The binder covers one face of a small β-strand domain, the YbaY family lipoprotein from Nocardia wallacei, along with the loops at its edges. The strands offer valines with arginines and a histidine set among them, so the surface is part greasy and part positively charged. The loops add small residues, exposed backbone and a few acids. Structures and binding outcomes here are all computed; nothing has been measured in the lab.

Target sequence: MTTSASAVVSGEIVFDASATPRSDATVRVTISDVGRADAAAVEVARLDLADVTVKPGETLRFEITVAAVDPRAHYQVRVHVDATGSGAVKSGDQVSVESIPVLTRGHPDRVRVRVREV
Starting binder, a 92-residue helical minibinder: QIKIDLEEVLKLSDKELIEKARKLGLDDPKLKYYLIAIKILAKKLGISKEDIEIVLKKGGEAFFIVLHIIELSPNPEFAKKVFKKALEKAKQ

Predicted starting complex, target first:
Amino acid sequence: MTTSASAVVSGEIVFDASATPRSDATVRVTISDVGRADAAAVEVARLDLADVTVKPGETLRFEITVAAVDPRAHYQVRVHVDATGSGAVKSGDQVSVESIPVLTRGHPDRVRVRVREV
Amino acid sequence: QIKIDLEEVLKLSDKELIEKARKLGLDDPKLKYYLIAIKILAKKLGISKEDIEIVLKKGGEAFFIVLHIIELSPNPEFAKKVFKKALEKAKQ
């Protein structure tokens, strides 16, 4: 196995085409190791993008770094569009709608993440 | 095409489900996450097998949305509300 090193995941967040337009949202991108069968995902990287204008159907580019990639891990990207800044998921926020594997086990480092208003 | 037996999913541990999937030649991370989401809906949120099956027929997005709400914010009441909204839509 190669020695662990940092890696960058880049991509686009695709806002819900039916979303309520927002100013000053916080967009939170996380990368988690989801490889444990009977345990919650372990967050390994986080990016907070403040003061984002959310327009229905538009995209937002991001880059997020995983400091020490474990080649055995199952990394996936998650996104929370936090309309109120509370940190909790509330009505009117958007959340990612699928598991998007990255970095390890042949998975890409560039992705497109769809989110849905809840 | 993979047949999913919901009663079996609810009886087996996550580890046993993954081993069963491997024996069938399935190493798809999305399938693993569907199985985990079903167990969260049934065991942690108390949602009936029948309701889970109704939403599953509409697609798997509701399971991932609920899982992500729980992991991003430990708010099971909001997660149940989101699932129930999806269930009402599925019944129409």

In the starting model, helix 5 of the binder does much of the work. Glu61, Ile65, His68, Glu71 and Leu72 run along the target's strands, while Phe78 on helix 6 sits against target residues Val89, Lys90, Ser91 and Val118. At the other end, binder residues Asp14, Ile18 and Tyr33 meet the loop around target Val34 to Asp38. Each variant below is built on the best design so far.

The first variant is E71K + N75H. Glu71, on helix 5, forms a salt bridge with the target's Arg78, and Asn75, in the loop after that helix, just grazes target Val89. These edits are predicted to render the binder far less potent at binding the target, so the start stays the best design so far. The model doesn't settle on a trustworthy placement for either new side chain, so there are no new contacts to read. The likely problem is charge: Lys71 would put a positive group where a negative one was paired with an arginine. The part played by N75H can't be separated out.

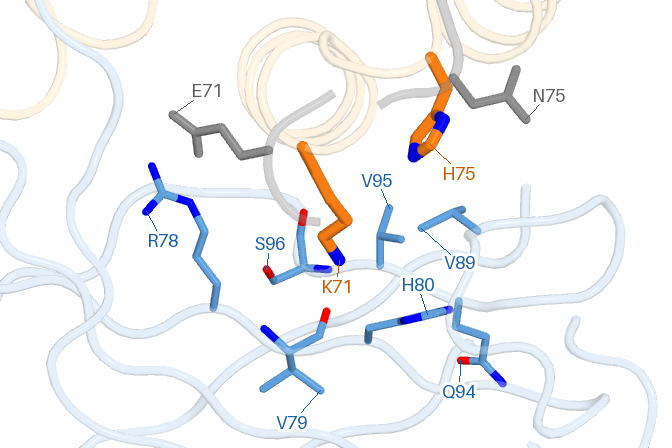
Close-up of E71K and N75H laid onto the earlier design's pose, with old side chains gray, new ones orange and target residues, including Arg78, Val89 and Ser96, in blue. Here and below, any dashes link polar atoms that lie close in one sampled model; only those that persist from model to model count as bonds in the text.

Next is I65N + V82Y. Ile65 sits mid-helix 5 against the target's Val95, Val97 and Arg116, and Val82 on helix 6 lightly touches target Val118. Comment attached to this pair: it seems to hurt binding, by the model's estimate, and it isn't kept. Again the new side chains have no reliable placement. A polar Asn in place of a greasy Ile beside two valines is a plausible cause, though V82Y may contribute.

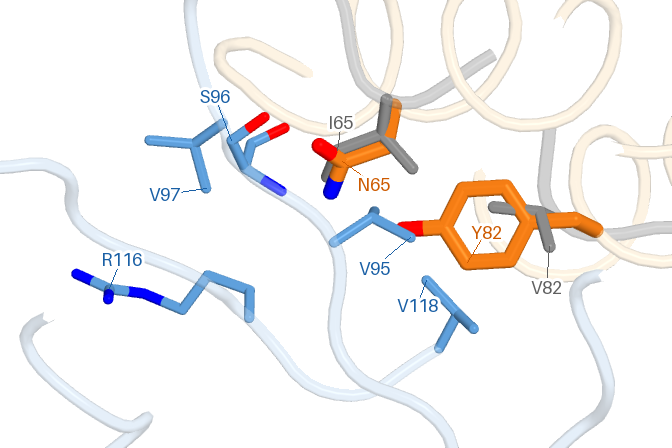
Close-up of I65N and V82Y, with target residues Val95, Ser96, Val97, Arg116 and Val118.

A62D is a single edit, so it is easier to read. Ala62, on helix 5, has no steady contact with the target. A62D in the binder is expected to raise affinity for the target, and it becomes the best design so far. Asp62 makes only slight contact with the target's Arg116, but an acid near an arginine is a favorable match of charge, which probably explains the gain. Nearby, binder His68 now also packs against target Val95, while losing its hydrogen bond to Arg78.

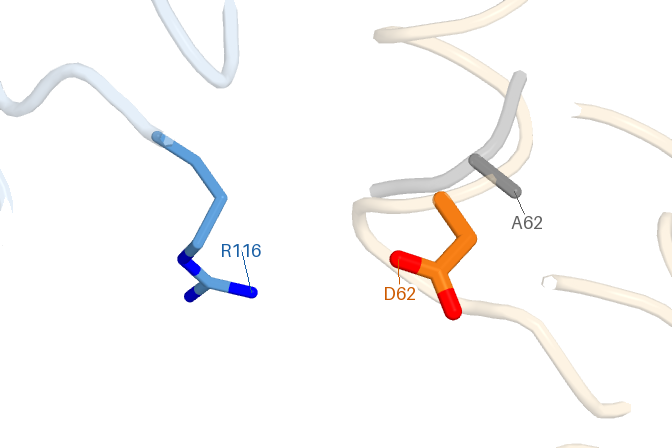
Close-up of A62D beside target residue Arg116.

Now K32D + F64I + P74V. Lys32 on helix 3 hydrogen-bonds through its side chain to the backbone of target Arg36 and Ala39. Phe64 on helix 5 lies on target Val97, Glu98 and Ser99, and Pro74 brushes target Ala88. Against the target, this variant is predicted to perform worse than the best design so far, which stays as it was. Asp32 only grazes target Arg105, Ile64 keeps Val97 and Glu98 but not Ser99, and Val74 has no steady contact. The whole pose shifts too. Losing the Lys32 hydrogen bonds is a reasonable suspect, but three edits at once leave the blame shared.

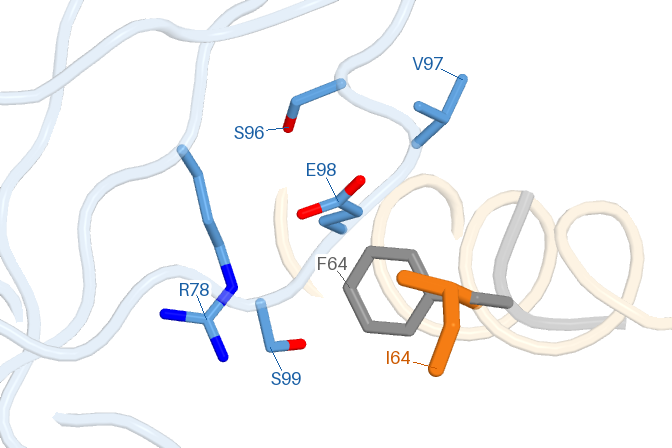
Close-up of F64I, with target residues Arg78, Ser96, Val97, Glu98 and Ser99.

F78W swaps one aromatic for a larger one. Phe78 packs against the target's Val89, Lys90, Ser91 and Val118. With F78W, this binder is predicted to grip the target worse, and the edit is dropped. Trp78 touches the same four residues, and there are even new contacts nearby, such as a hydrogen bond from binder Ser73 to the backbone of Val89. Elsewhere, binder Glu61 loses its salt bridge with Arg116 and Leu72 loses His80. The extra bulk may disturb its surroundings, but the contacts don't settle it.

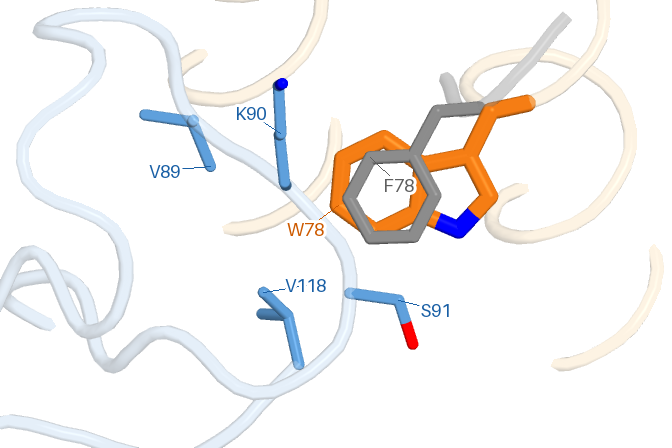
Close-up of F78W, with target residues Val89, Lys90, Ser91 and Val118.

The next variant is K32R + E61A. Lys32 still hydrogen-bonds to the backbone of target Arg36 and Ala39. Glu61, on helix 5, packs on target Val97 and forms salt bridges with Arg114 and Arg116. The binder is changed by both edits, and what follows for binding is, in the prediction, no net effect, so the best design so far is unchanged. Arg32 finds the backbone of target Gly35 instead, while Ala61 is left with faint contact to Val97 and Arg116. Arg keeps the positive charge and hydrogen-bonding ability of Lys, which may help offset the lost salt bridges, but the pair can't prove that.

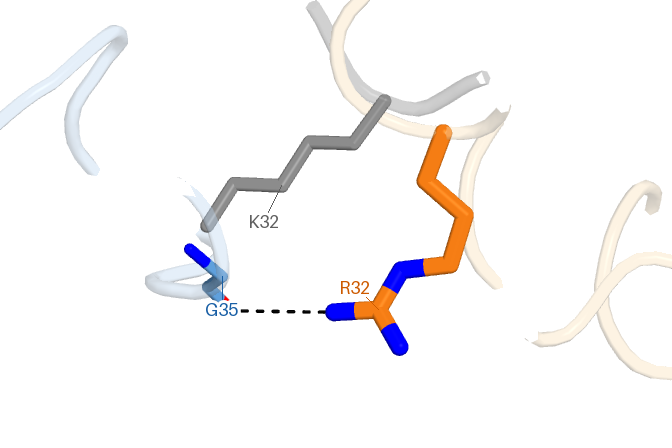
Close-up of K32R near target residue Gly35, with the old binder laid onto the new pose.

With E61K + F64E, both edits are on helix 5. Glu61 has the contacts just described, and Phe64 packs on target Val97, Glu98 and Ser99. The pair is predicted to render the binder less potent at binding the target, and it is not carried forward. Lys61 still packs on Val97 but now pairs with target Glu98, giving up both arginines. Glu64 keeps only Glu98. That sets acid against acid at position 64 and a base near arginines at 61, a likely double mismatch of charge.

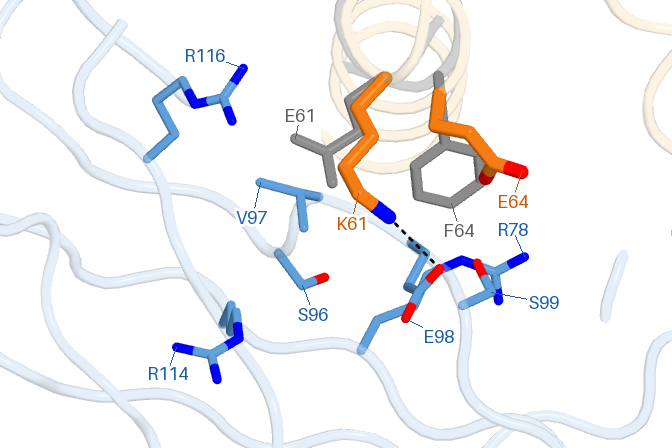
Close-up of E61K and F64E, with target residues Arg78, Ser96, Val97, Glu98, Ser99, Arg114 and Arg116.

P29D + F64M comes next. Pro29, on helix 3, packs on target Val34 and His74, and Phe64 is where it was, on Val97, Glu98 and Ser99. Comment attached to this pair: it seems to help binding, according to the model, and it becomes the best design so far. Asp29 forms a salt bridge with the target's Arg105 and a hydrogen bond to His107. Met64 keeps Val97 and Glu98, and the pose shifts. The new pairing of opposite charges at 29 is the clearest candidate for the gain, though F64M could share in it.

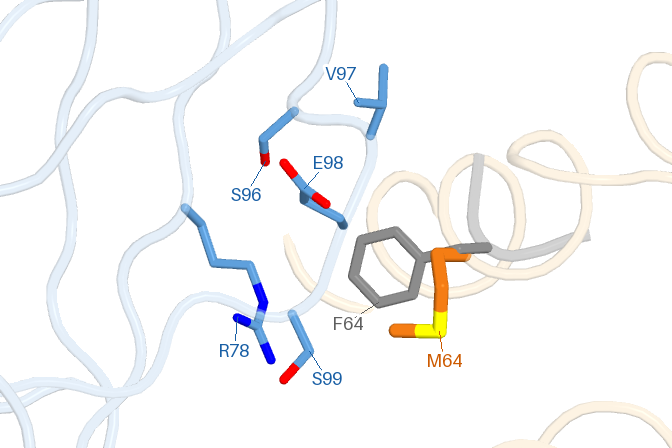
Close-up of F64M, with target residues Arg78, Ser96, Val97, Glu98 and Ser99.

Position 78 comes up again with F78L, on its own. Phe78 still packs against target Val89, Lys90, Ser91 and Val118. F78L in the binder is expected to lower affinity for the target by a large margin, so Phe78 stays. Leu78 holds on to Val89, Lys90 and Ser91 but no longer reaches Val118. A smaller side chain without the flat ring probably fills this patch less well, and the few contacts gained elsewhere don't make up for it.

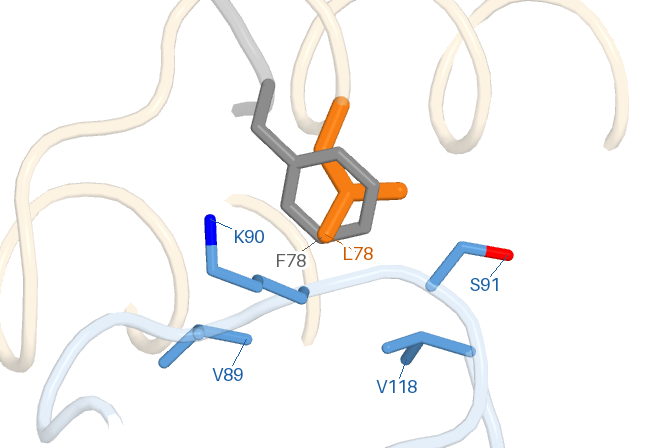
Close-up of F78L, with target residues Val89, Lys90, Ser91 and Val118.

H68N + F78L pairs that same edit with one on helix 5. His68 hydrogen-bonds to the target's Arg78 and Ser96, including the backbone of Ser96, and packs on Arg78, Ser96 and Glu98. Against the target, this variant is predicted to perform worse than the best design so far, which is kept. Asn68 hydrogen-bonds to Arg78, Ser99 and the backbone of Ser96, but loses the packing. Leu78 again misses Val118, which probably accounts for much of the loss. The deficit is smaller than for F78L alone, so this pair is no evidence that H68N adds harm.

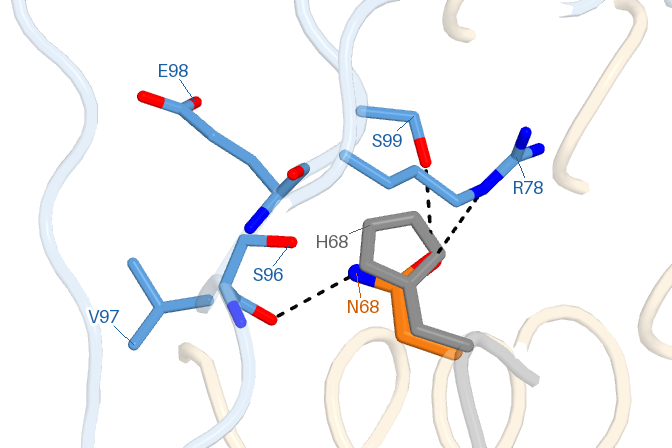
Close-up of H68N, with target residues Arg78, Ser96, Val97, Glu98 and Ser99.

Then R22E + Y33D + S73N. Arg22 on helix 2 has no steady target contact. Tyr33 on helix 3 packs on target Val34, Gln76 and Arg78 and hydrogen-bonds to Arg78. Ser73, in the loop after helix 5, packs on Ala88 and Val89 and hydrogen-bonds to the backbone of Val89. With these edits, the binder is predicted to grip the target better, and all three are carried forward. Asp33 hydrogen-bonds to and packs on target Ser99, Asn73 repeats every contact of Ser73, and Glu22 still touches nothing. The compact, polar Asp probably suits Ser99, but the gain belongs to the trio.

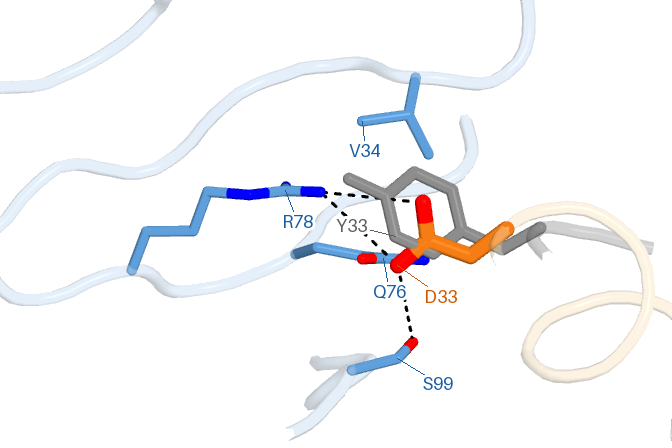
Close-up of Y33D, with target residues Val34, Gln76, Arg78 and Ser99.

D33Q + E61M + H68K changes three contact positions. Asp33 has its Ser99 contacts, Glu61 packs on target Val97 and salt-bridges Arg114 and Arg116, and His68 bonds to and packs on Arg78 and Ser96. The binder is changed at all three, and what follows for binding is, by prediction, a large impairment; none is kept. Gln33 has no steady contact, Met61 packs on Val97 and Arg116 without a salt bridge, and Lys68 sits near Arg78. That last pair, positive beside positive, is probably unfavorable, but the pose also shifts and the edits can't be untangled.

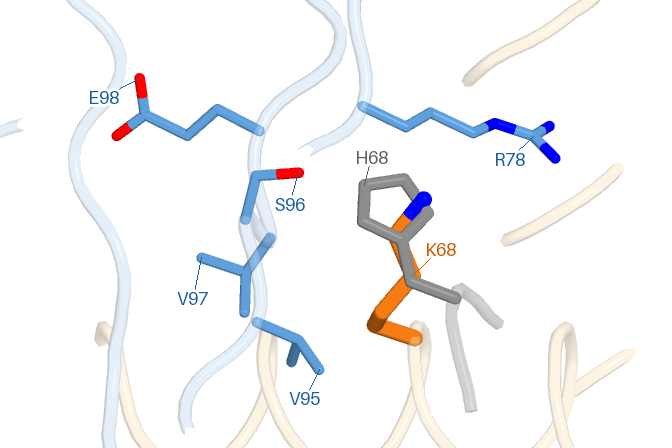
Close-up of H68K, with target residues Arg78, Val95, Ser96, Val97 and Glu98.

In D62A + H68F, Asp62 now forms a full salt bridge with the target's Arg116, and His68 has the same Arg78 and Ser96 contacts as before. The pair is predicted to render the binder far less potent at binding the target, and the best design so far stands. Ala62 touches nothing steadily. Phe68 packs widely, on target Arg78, Val79, His80, Val95 and Ser96, yet makes no hydrogen bond. Likely, then, greasy contact doesn't replace the lost polar and charged pairings, though the two losses can't be weighed separately.

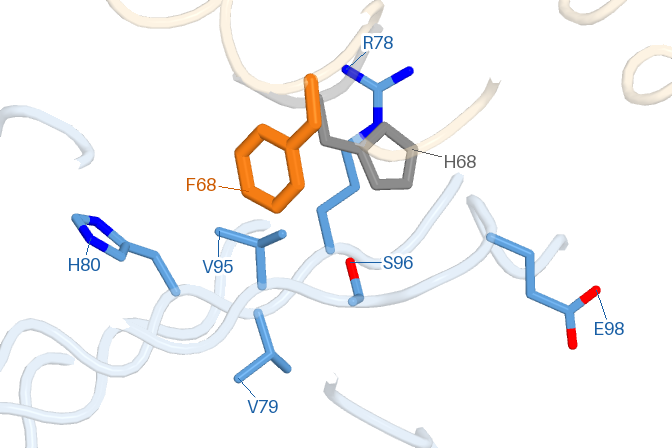
Close-up of H68F, with target residues Arg78, Val79, His80, Val95, Ser96 and Glu98.

D14R + Y34E moves back to the loop end. Asp14 on helix 2 packs on target Ala37 and hydrogen-bonds to the backbone of Asp38, while its own negative charge sits close to that of Asp38. Tyr34 on helix 3 has no steady contact. Comment attached to this pair: it seems to help binding, in the model's view, and it becomes the best design so far. Arg14 hydrogen-bonds to the backbone of target Val34, Gly35 and Ala37 and packs on Arg36 and Asp38; Glu34 still touches nothing. Replacing an acid with a base beside Asp38 is the likely benefit, though Y34E isn't tested alone.

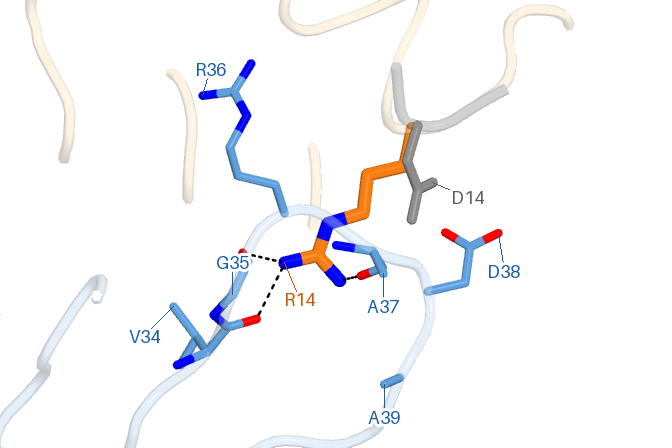
Close-up of D14R, with target residues Val34, Gly35, Arg36, Ala37, Asp38 and Ala39.

K32L + I40L follows. In the current pose Lys32 sits near the target's Arg105, like charge by like charge, and Ile40 on the same helix has no steady contact. These edits in the binder are expected to lower affinity for the target substantially, and they are dropped. Leu32 only skims target His74, and Leu40 touches nothing. Removing a like-charge neighbor ought to help if anything, so the contacts don't explain the size of this loss.

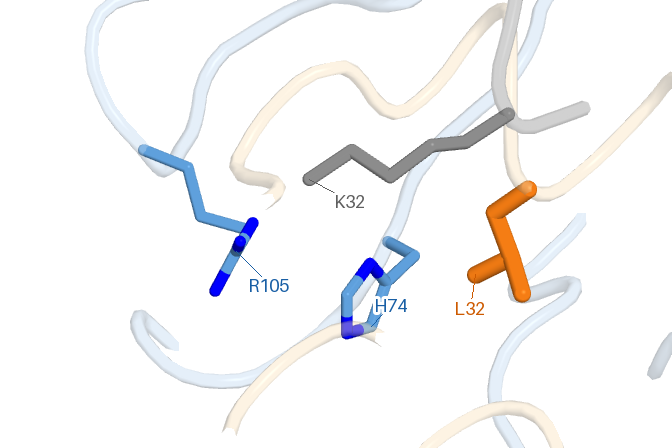
Close-up of K32L, with target residues His74 and Arg105.

K49A + H68N brings the Asn back in a different setting. Lys49 on helix 4 has no steady target contact, and His68 still bonds to and packs on Arg78 and Ser96. Against the target, this variant is predicted to perform far worse than the best design so far, which is unchanged. Asn68 keeps the hydrogen bonds to Arg78 and Ser96 but packs only on Arg78, and binder Glu71 loses its salt bridge with Arg78. The smaller Asn probably covers less of the surface, though K49A can't be ruled out as a contributor.

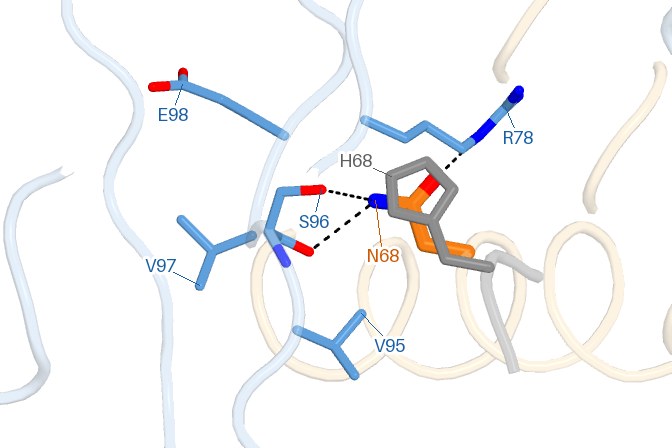
Close-up of H68N, with target residues Arg78, Val95, Ser96, Val97 and Glu98.

L72G + V82Y acts on helices 5 and 6. Leu72 packs on the target's His80 and Val89, and Val82 packs on Val118. With this pair, the binder is predicted to grip the target far worse, and neither edit is kept. Gly72 has only a backbone-to-backbone hydrogen bond with Val89, while Tyr82 still packs on Val118. The likeliest cause is the loss of the greasy Leu side chain, with V82Y a possible accomplice.

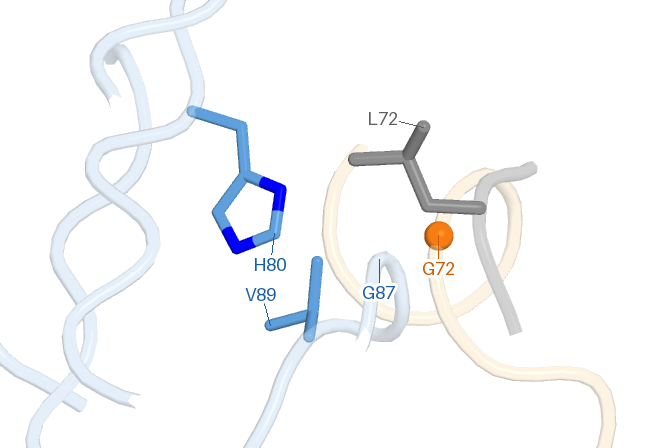
Close-up of L72G, with target residues His80, Gly87 and Val89.

The overall best is therefore the D14R + Y34E variant, which also carries A62D, P29D, F64M, R22E, Y33D and S73N. It is predicted to bind far better than the start.

Final binder: QIKIDLEEVLKLSRKELIEKAEKLGLDDDKLKDELIAIKILAKKLGISKEDIEIVLKKGGEDFMIVLHIIELNPNPEFAKKVFKKALEKAKQ

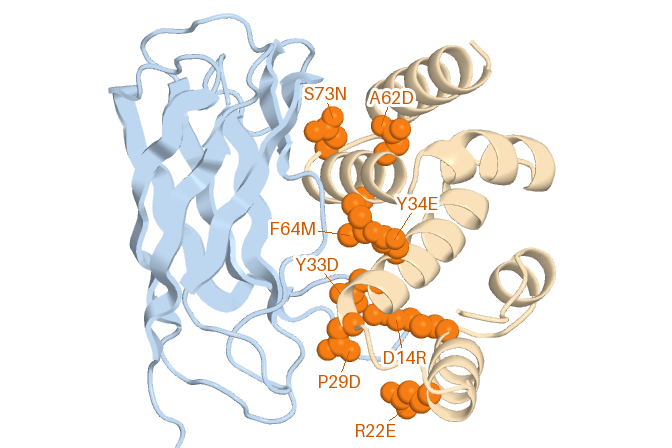
The whole final complex, with the target pale blue, the binder pale orange and the side chains that differ from the start shown as orange spheres.

So what does this target want from a binder? The predictions favor acids facing its arginines: Asp62 toward Arg116 has the cleanest support, Glu71 toward Arg78 and Asp29 toward Arg105 have support from paired edits. Glu61 also faces arginines, but looks less critical, since E61A alongside K32R costs nothing. Near the target's own acid Asp38, a base such as Arg14 looks better than an acid, and its hydrogen bonds to the loop backbone suit that spot.

The greasy patches want greasy side chains that fit. Phe78 is the firmest case, with both the larger Trp and the smaller Leu predicted to be worse on their own. Ile65 and Leu72 seem to need their bulk, although both were tested only alongside V82Y. At 64, Met arrives with a gain, while Ile and Glu arrive with losses, always in company. His68 is best left alone: Asn, Lys and Phe all appear in losing variants, though never by themselves. At 33, a small acid by Ser99 is favored over Gln, again with other edits present. Lys32 tolerates Arg, while Asp and Leu come with losses that the contacts only partly explain. Above all, avoid placing a base against the arginines, an acid against Glu98, or a polar or missing side chain where the valines need cover.